# A Nanobody Against TnpV: The Interface, Trial by Trial

The target is the TnpV protein from Bacillota.

Target sequence: MRLNRYGKLAKRYLEEYKPFKFSRLVMDGSIMDYLLDFENHLKGYANLVEIELKEKYPAPADKDSFIEQVRYLNMIQEMVDEFVMEEVKLV

Starting nanobody, numbered sequentially along the chain: QVQLQESGGGLVQAGGSLRLSCAASGSSIENAIAGWYRQAPGKQREFVAISRGDETNYAGSVKGRFTISRDNAKNTVYLQMNSLEPEDTAVYYCNVLRGAVRYWGQGTQVTVSA

A model of the two together, with the target as the first chain:
Amino acid sequence: MRLNRYGKLAKRYLEEYKPFKFSRLVMDGSIMDYLLDFENHLKGYANLVEIELKEKYPAPADKDSFIEQVRYLNMIQEMVDEFVMEEVKLV
Amino acid sequence: QVQLQESGGGLVQAGGSLRLSCAASGSSIENAIAGWYRQAPGKQREFVAISRGDETNYAGSVKGRFTISRDNAKNTVYLQMNSLEPEDTAVYYCNVLRGAVRYWGQGTQVTVSA
Repeated sequence: MRLNRYGKLAKRYLEEYKPFKFSRLVMDGSIMDYLLDFENHLKGYANLVEIELKEKYPAPADKDSFIEQVRYLNMIQEMVDEFVMEEVKLV
Repeated sequence: QVQLQESGGGLVQAGGSLRLSCAASGSSIENAIAGWYRQAPGKQREFVAISRGDETNYAGSVKGRFTISRDNAKNTVYLQMNSLEPEDTAVYYCNVLRGAVRYWGQGTQVTVSA
């Protein structure tokens, strides 16, 4: 099993900022299971945050404007990423 | 404007159960993201459970033992904790994300004795 983008971010944060926890998980043989579990949390969190943000910041009224819709989706994604990066710190 | 108050913590023997409550005031949390996090002595705060509507997700260490739920009429989120182990000892914090703002409670102590 391979980590996705969120799982890789969590691994990097754990290695850099929590090296004792990282080493313990590696030595216990549980590091991959731990990271996959945390990745699942981050995926679920990101999905739920996106829904909340779209409720607060509705899409542009002109649904046929490609440029407005793309700018909107990029703005939403940037905000989701901000929330996810804060949540990554809990790995 | 959301204020969160946890309750239901206490001392329990291993194998026992507790139910934590997180009462919200100021705004409805019906469609909010709500969750539980915990911090054991000398450790960093860690994720326990999160929900929105019928969607839930749990930390692997508590899956099958803990259940997050909510009562919209009481504007309250719950954490049912079964088969408690000493390693579950921690201060448990409620967290709500509403209107792009994250709110935290003050925490409730859970102590599981062998």

All structures and all effects on binding described here were computed, by a structure prediction model and its scoring of the interface; none was measured.

## CDR2 over Leu48

Trial 1 changed glutamate 55 to isoleucine. Glu55 sits in the binder's CDR2, where it lay against the target's Leu48. Introduced into the parent sequence, this mutation was predicted to produce a gain in binding, and it was carried forward. Ile55 kept the contact with Leu48. A likely reason is polarity: a greasy side chain suits a leucine better than a charged one does.

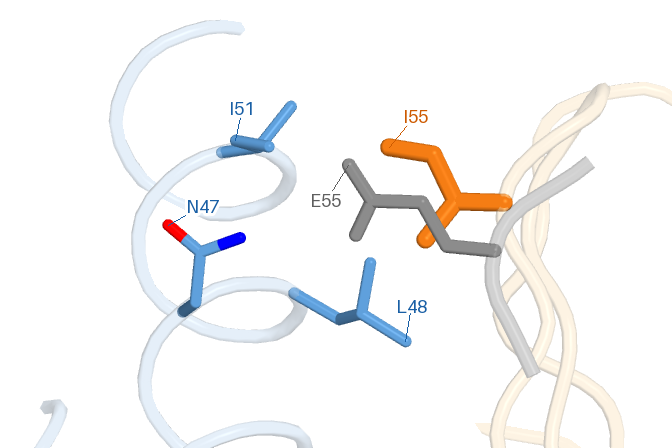
Glutamate 55 to isoleucine, with the old side chain gray, the new one orange, and the target's Asn47, Leu48 and Ile51 blue. Dashes in these pictures mark polar contacts in a single prediction; only those that persist from model to model count as bonds in the text.

Trial 2 paired arginine 52 to valine, in CDR2, with glycine 99 to glutamine, in CDR3. In the starting design, Arg52 formed a salt bridge with the target's Glu55, while the backbone of Gly99 hydrogen-bonded to the target's Glu52 and Lys56. Predicted binding, given both mutations, dropped sharply, and the parent sequence was kept. The model could not place the variant reliably, so there were no new contacts to read. Valine cannot carry arginine's charge, which may have contributed, but the pair was not separated.

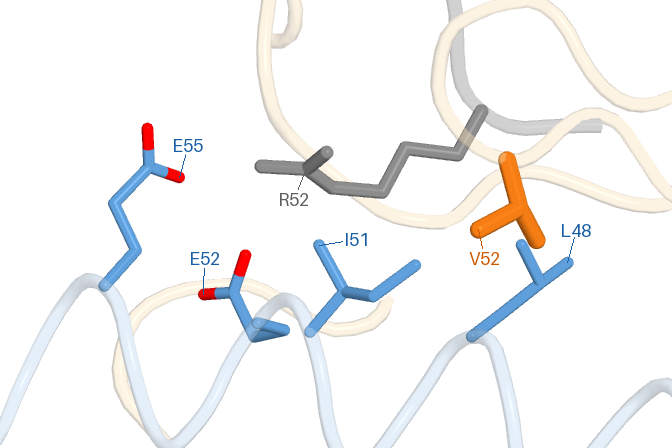
Arginine 52 to valine, laid onto the parent's pose, with the target's Leu48, Ile51, Glu52 and Glu55.

Trial 3 changed isoleucine 50 to methionine. Ile50, also in CDR2, packed against the target's Tyr45 and Leu48. The methionine variant's binding was predicted to be stronger than that of the parent sequence, and it became the new parent. Met50 held both earlier contacts and added His41 and Gly44. The longer side chain probably allowed this wider reach.

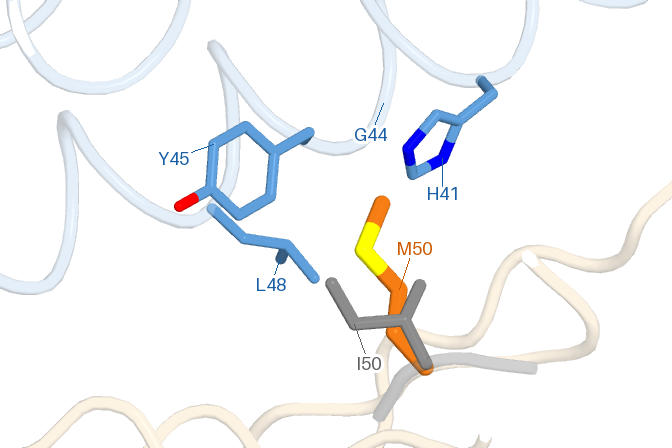
Isoleucine 50 to methionine, with the target's His41, Gly44, Tyr45 and Leu48.

## CDR3 near Phe83, and the CDR2 loop

Trial 4 changed leucine 97 to isoleucine. Leu97 lies in CDR3 and packed against the target's Phe83. Introduced into the parent sequence, the mutation was predicted to produce a large gain in binding, and it was carried forward. Ile97 still met Phe83 and now also touched Tyr45. Leucine and isoleucine are equally greasy and contain the same atoms, so the benefit presumably came from shape.

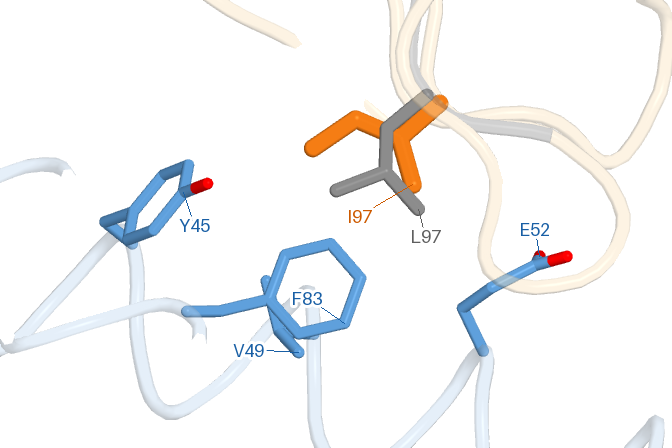
Leucine 97 to isoleucine, with the target's Tyr45, Val49, Glu52 and Phe83.

Trial 5 combined asparagine 57 to isoleucine with glycine 99 to serine. The side chain of Asn57, in CDR2, hydrogen-bonded to both the backbone and the side chain of the target's Asn40; Gly99 still made its backbone bonds to Glu52 and Lys56. With both mutations in place, predicted binding fell far below the parent's, and neither was kept. No dependable pose emerged. Isoleucine cannot replace asparagine's side-chain hydrogen bonds, a plausible part of the loss, though this trial could not say which mutation mattered.

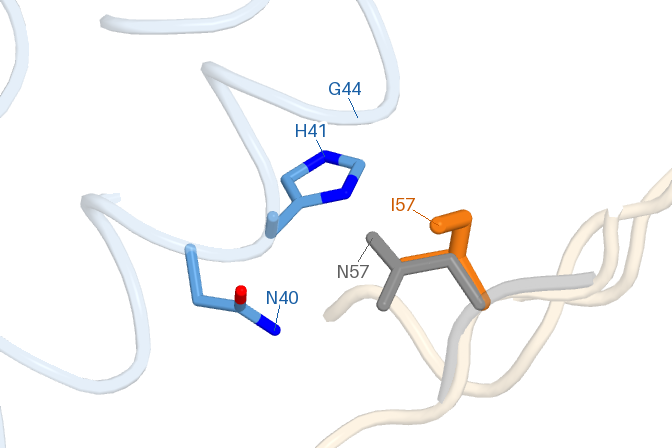
Asparagine 57 to isoleucine, laid onto the parent's pose, with the target's Asn40, His41 and Gly44.

Trial 6 made four mutations: methionine 50 to isoleucine, arginine 52 to lysine, alanine 100 to valine and arginine 102 to proline. Met50 covered His41, Gly44, Tyr45 and Leu48. Arg52 packed against Leu48 and Ile51 and paired with the target's Glu52 and Glu55. In CDR3, Ala100 only grazed the target, while Arg102 bonded to and packed against Tyr45 and formed a salt bridge with Glu87. This four-fold variant was predicted to bind less well than the parent sequence, which stayed in place. Ile50 touched only Tyr45 and Leu48, Lys52 preserved all of arginine's contacts, Val100 packed against Leu53, Lys56 and Phe83, and the binder's Ile33 gained Glu52. Pro102 held no steady contact. Its missing charge may have hurt, but the four effects cannot be separated.

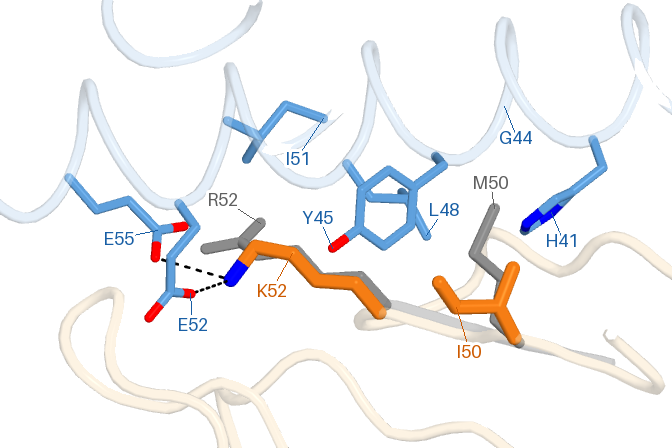
Arginine 52 to lysine and methionine 50 to isoleucine, with the target's His41, Gly44, Tyr45, Leu48, Ile51, Glu52 and Glu55.

Trial 7 stayed within CDR2: serine 51 to phenylalanine, isoleucine 55 to leucine, asparagine 57 to leucine and alanine 59 to isoleucine. Ser51 made slight contact with Leu48, Ile55 packed on that same leucine, Asn57 bonded to Asn40, and Ala59 lay near Asp37 with little contact. Introduced together, the four were predicted to produce a large loss in binding, and all were dropped. The model again gave no trustworthy placement. Added bulk and greasiness at polar or small positions is a possible cause, but no single mutation can be blamed.

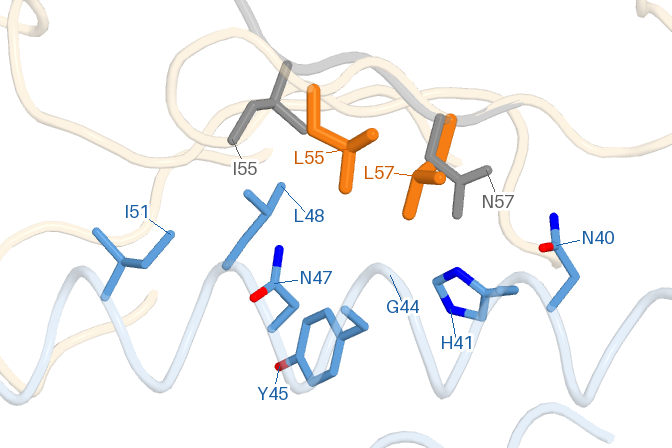
Asparagine 57 to leucine and isoleucine 55 to leucine, laid onto the parent's pose, with the target's Asn40, His41, Gly44, Tyr45, Asn47, Leu48 and Ile51.

## Positions 50 and 102, and the CDR2 polar residues

Trial 8 paired methionine 50 to isoleucine with arginine 102 to lysine. Met50 had its four contacts, and Arg102 its interactions with Tyr45 and Glu87. Predicted binding, given this pair, rose, and both mutations were carried forward. Ile50 kept Tyr45 and Leu48, while Lys102 packed against Phe83 instead of pairing with Glu87. The contact list, shorter than before, does not explain the gain.

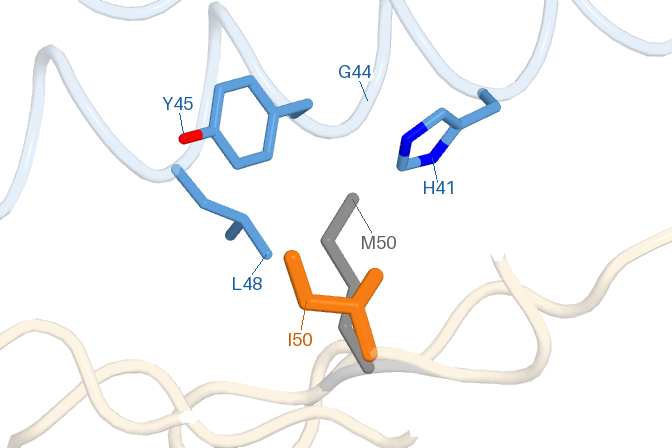
Methionine 50 to isoleucine, with the target's His41, Gly44, Tyr45 and Leu48.

Trial 9 tested asparagine 57 to glycine alone. Asn57 was still bonded to the backbone and side chain of Asn40. The glycine variant's binding was predicted to be weaker than the parent's, and it was set aside. Gly57 made no lasting contact with the target. With no side chain to offer, glycine could not supply the lost hydrogen bonds, which probably accounts for some of the drop.

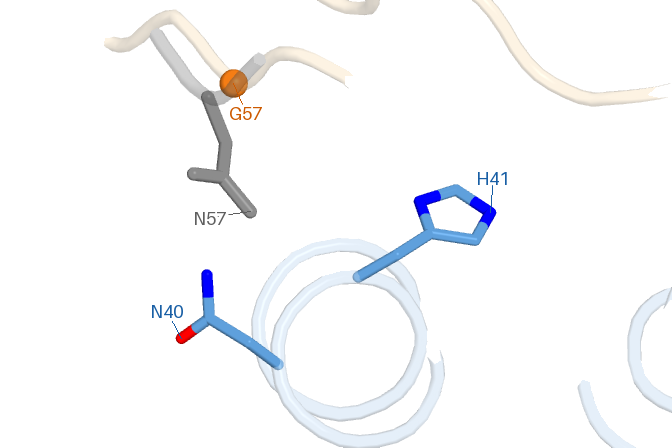
Asparagine 57 to glycine, with the target's Asn40 and His41.

Trial 10 changed arginine 52 to phenylalanine, again alone. Arg52 packed against Leu48 and Ile51 and formed a salt bridge with the target's Glu55. Introduced into the parent sequence, the mutation was predicted to produce a large loss in binding, and arginine was retained. Phe52 kept the two greasy contacts but lost the salt bridge, even as the backbone of Ala100 gained a bond to Glu52 and Lys102 one to Tyr45. A large hydrophobic ring is probably a poor match for this acidic neighborhood.

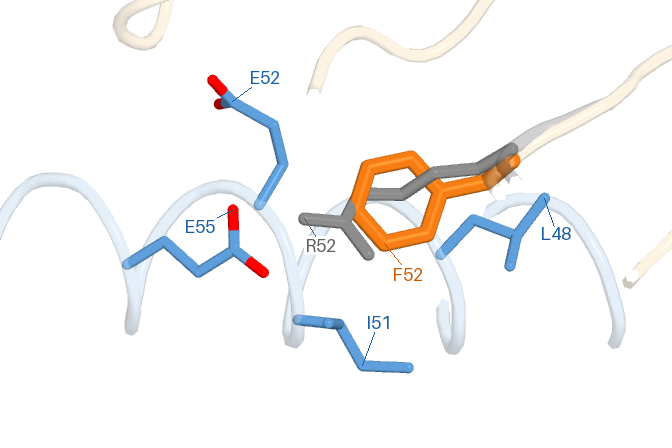
Arginine 52 to phenylalanine, with the target's Leu48, Ile51, Glu52 and Glu55.

Trial 11 brought together isoleucine 50 to methionine, arginine 52 to methionine, asparagine 57 to lysine and glycine 99 to alanine. The old residues held, in turn, Tyr45 and Leu48; Leu48, Ile51 and Glu55; Asn40; and, through backbone bonds, Glu52 and Lys56. Given all four mutations, binding was predicted to drop severely, and the parent sequence stood. Met50 added Gly44, and Met52 packed against Leu48, Ile51 and Glu52. Lys57 moved to Gly44, and Ala99 kept its backbone bond only to Glu52 while packing on Lys56. Ala100 and Lys102 gained bonds to Glu52 and Tyr45, but Gly60 lost its backbone bond to Asp37. The lost salt bridge and Asn40 bonds may both have counted.

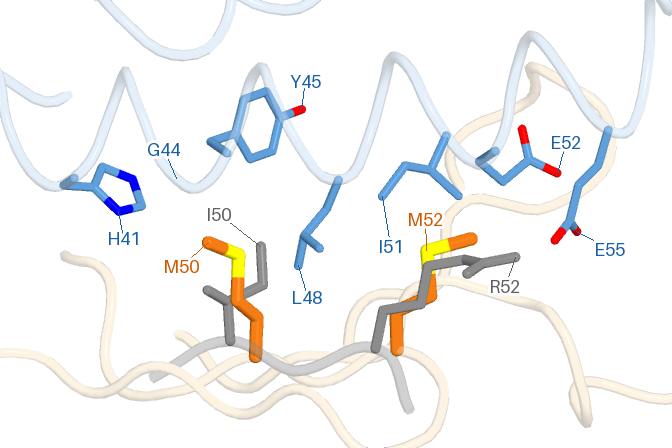
Arginine 52 to methionine and isoleucine 50 to methionine, with the target's His41, Gly44, Tyr45, Leu48, Ile51, Glu52 and Glu55.

## CDR3 beside Glu52 and Lys56

Trial 12 took glycine 99 to serine by itself. The backbone of Gly99 bonded to Glu52 and Lys56. The serine variant was predicted to bind on par with the parent sequence, so it was not adopted. Ser99 kept both backbone bonds and packed against Lys56, and the binder's Gln44 gained bonds to the backbone of Leu90 and Val91. A small side chain seems tolerable here, which shifts suspicion for trial 5 toward position 57, although the parent had changed since then.

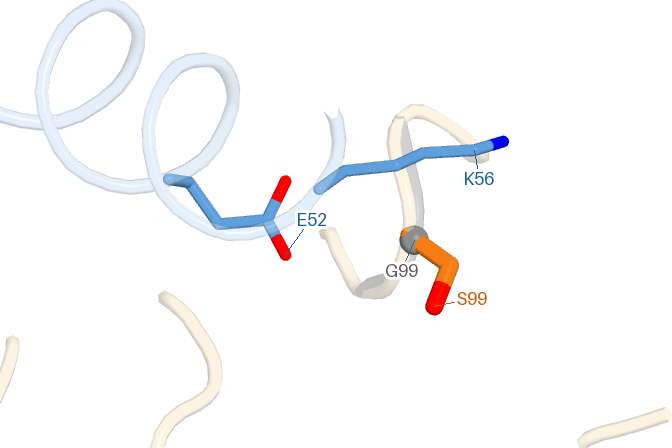
Glycine 99 to serine, with the target's Glu52 and Lys56.

Trial 13 joined arginine 52 to glutamine with arginine 98 to glutamine. Arg52 had its packing and its salt bridge to Glu55; Arg98, in CDR3, made only marginal contact with Glu52. Introduced together, they were predicted to produce a loss in binding, and neither was kept. Gln52 packed on Leu48 and hydrogen-bonded to Glu52, Gln98 touched as little as before, and Lys102 gained a bond to Tyr45. Removing two positive charges near acidic residues may have cost something, but the shares are unknown.

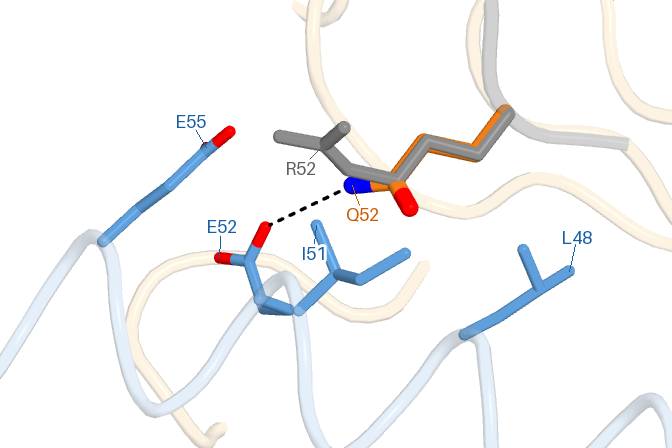
Arginine 52 to glutamine, with the target's Leu48, Ile51, Glu52 and Glu55.

Trial 14 changed arginine 98 to asparagine. Arg98 had only its marginal contact with Glu52. Predicted binding, given this mutation, stayed level, and the parent sequence was retained. Asn98 touched Glu52 just as lightly, so there was probably little interaction here to lose.

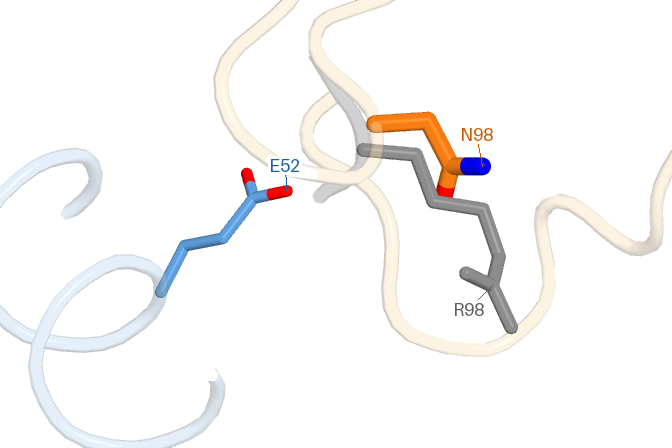
Arginine 98 to asparagine, with the target's Glu52.

## CDR2 and CDR3 together

Trial 15 combined isoleucine 50 to methionine, arginine 52 to asparagine, alanine 59 to threonine and glycine 99 to glutamine. Ile50 packed on Tyr45 and Leu48; Arg52 on Leu48 and Ile51, with its salt bridge to Glu55; Ala59 made little contact with Asp37; and Gly99 had its two backbone bonds. The combined variant's binding was predicted to be stronger than the parent's, and all four mutations were carried forward. Met50 kept the same two contacts, Asn52 retained only Leu48, and Asn57 lost its bond to Asn40. Against that, Thr59 hydrogen-bonded to Asp37, and Gln99 kept both backbone bonds while packing on Lys56. These polar gains may have outweighed the losses, though no mutation can be credited alone.

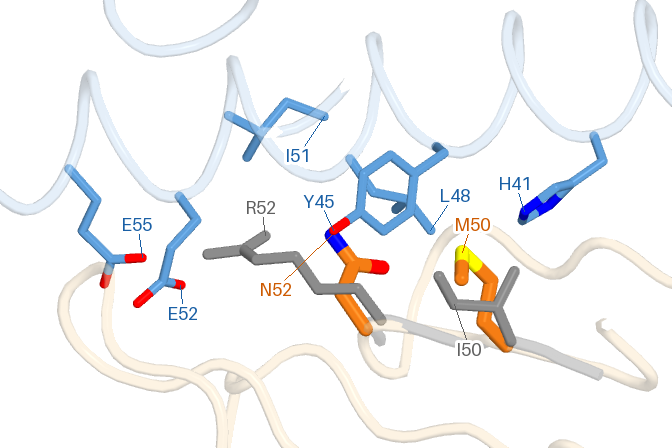
Arginine 52 to asparagine and isoleucine 50 to methionine, with the target's His41, Tyr45, Leu48, Ile51, Glu52 and Glu55.

Trial 16 changed serine 51 to isoleucine. Ser51 made only a faint contact with Leu48. Introduced into the parent sequence, the mutation was predicted to produce a large loss in binding, and serine stayed. Ile51 had no stable contact with the target. So little contact was at stake that the contacts do not explain the size of the drop.

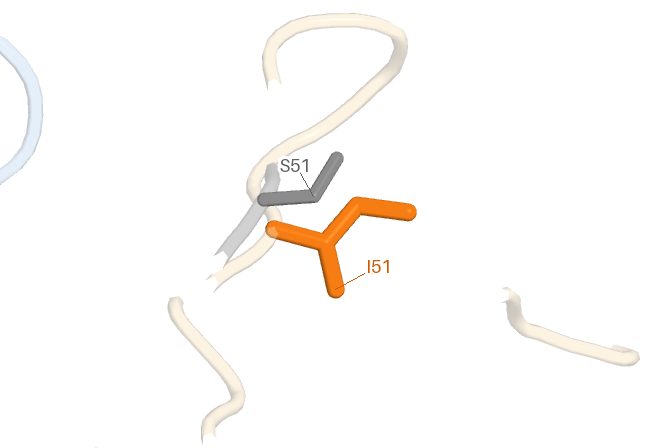
Serine 51 to isoleucine, with no target residue close enough to be drawn.

Trial 17 returned to arginine 98 to asparagine, now in the newer parent. Arg98 still had only a glancing contact with Glu52. Predicted binding again stayed level, and the mutation was not adopted. Asn98 touched Glu52 equally lightly, while the neighboring Gln99 lost its packing on Lys56. As before, position 98 probably contributes little.

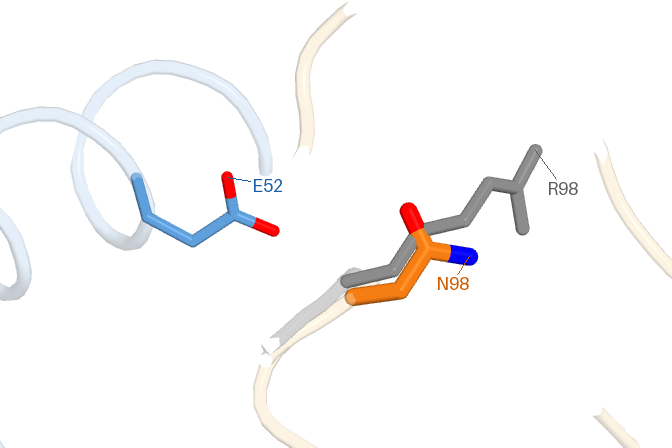
Arginine 98 to asparagine in the newer parent, with the target's Glu52.

Trial 18 changed alanine 100 to proline. Ala100 lightly touched Glu52, Leu53, Lys56 and Phe83. The proline variant was predicted to bind more weakly than the parent sequence, which was kept. Pro100 still brushed Lys56 and Phe83. Gln99 gained a hydrogen bond to Glu52 and packing on Glu52 and Leu53, but left Lys56. With contacts both gained and lost, the list does not settle the cause.

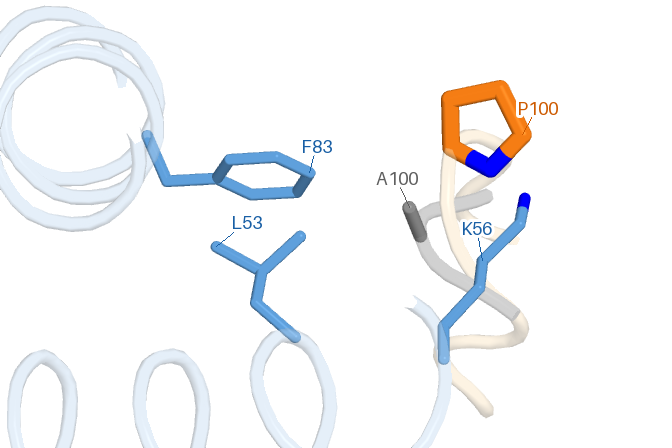
Alanine 100 to proline, with the target's Leu53, Lys56 and Phe83.

Trial 19 changed methionine 50 to phenylalanine. Met50 packed on Tyr45 and Leu48. Introduced into the parent sequence, the mutation was predicted to produce a loss in binding, and methionine remained. Phe50 actually touched more of the target, adding His41 and Gly44, so the contacts do not explain the result.

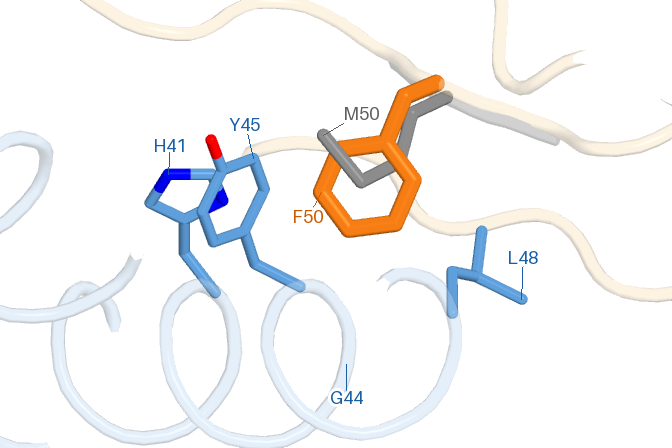
Methionine 50 to phenylalanine, with the target's His41, Gly44, Tyr45 and Leu48.

## The resulting design

The best design overall was the one from trial 15, predicted to bind far better than the starting nanobody. It differs from the start at positions 50, 52, 55, 59, 97, 99 and 102.

Final design: QVQLQESGGGLVQAGGSLRLSCAASGSSIENAIAGWYRQAPGKQREFVAMSNGDITNYTGSVKGRFTISRDNAKNTVYLQMNSLEPEDTAVYYCNVIRQAVKYWGQGTQVTVSA

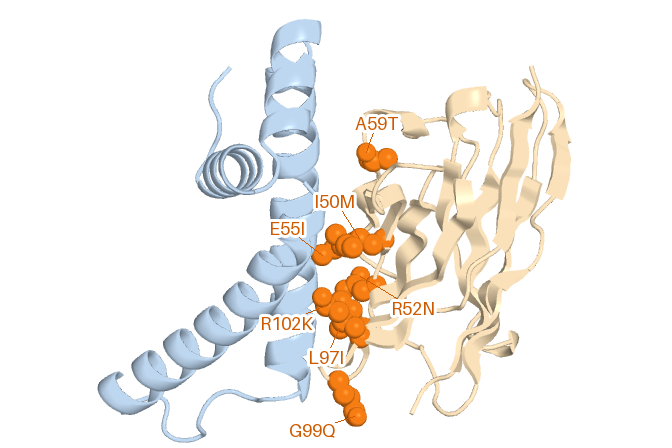
The whole final complex, with the target pale blue, the binder pale orange, and the side chains that differ from the start shown as orange spheres.

## What this target wants from a binder

The predictions favor a greasy center. Position 55 wants a hydrophobic side chain against Leu48, and isoleucine was clearly preferred to glutamate. Position 97 wants isoleucine, rather than leucine, against Tyr45 and Phe83. Position 50 accepts isoleucine or methionine over Tyr45 and Leu48, whereas phenylalanine was predicted to be worse despite its wider contact.

Around that center, polarity matters. At position 52, near Glu52 and Glu55, every hydrophobic replacement came with a large predicted loss, and phenylalanine did so alone. Arginine served well, but asparagine appeared in the best design, so the salt bridge is not indispensable. At position 57, asparagine is the safest choice: glycine alone was worse, and greasy or charged replacements appeared only in failing combinations. Yet its bond to Asn40 was absent from the best design. Threonine at 59 may help by bonding to Asp37, though it was never tested alone.

In CDR3, position 99 should keep its backbone bonds to Glu52 and Lys56. Serine was neutral there, and glutamine succeeded in one combination and failed in another. Lysine at 102 arrived in a successful pair, while position 98 tolerated asparagine. Alanine at 100 is best left alone, since proline was worse.

The clearest things to avoid are isoleucine at 51, where serine is strongly favored, and large hydrophobic side chains at 52. The framework contacts were never varied, so Tyr37 with Glu87 and Leu90, Phe47 with His41, and the backbone of Gly60 with Asp37 are sensible to preserve, but their importance remains untested.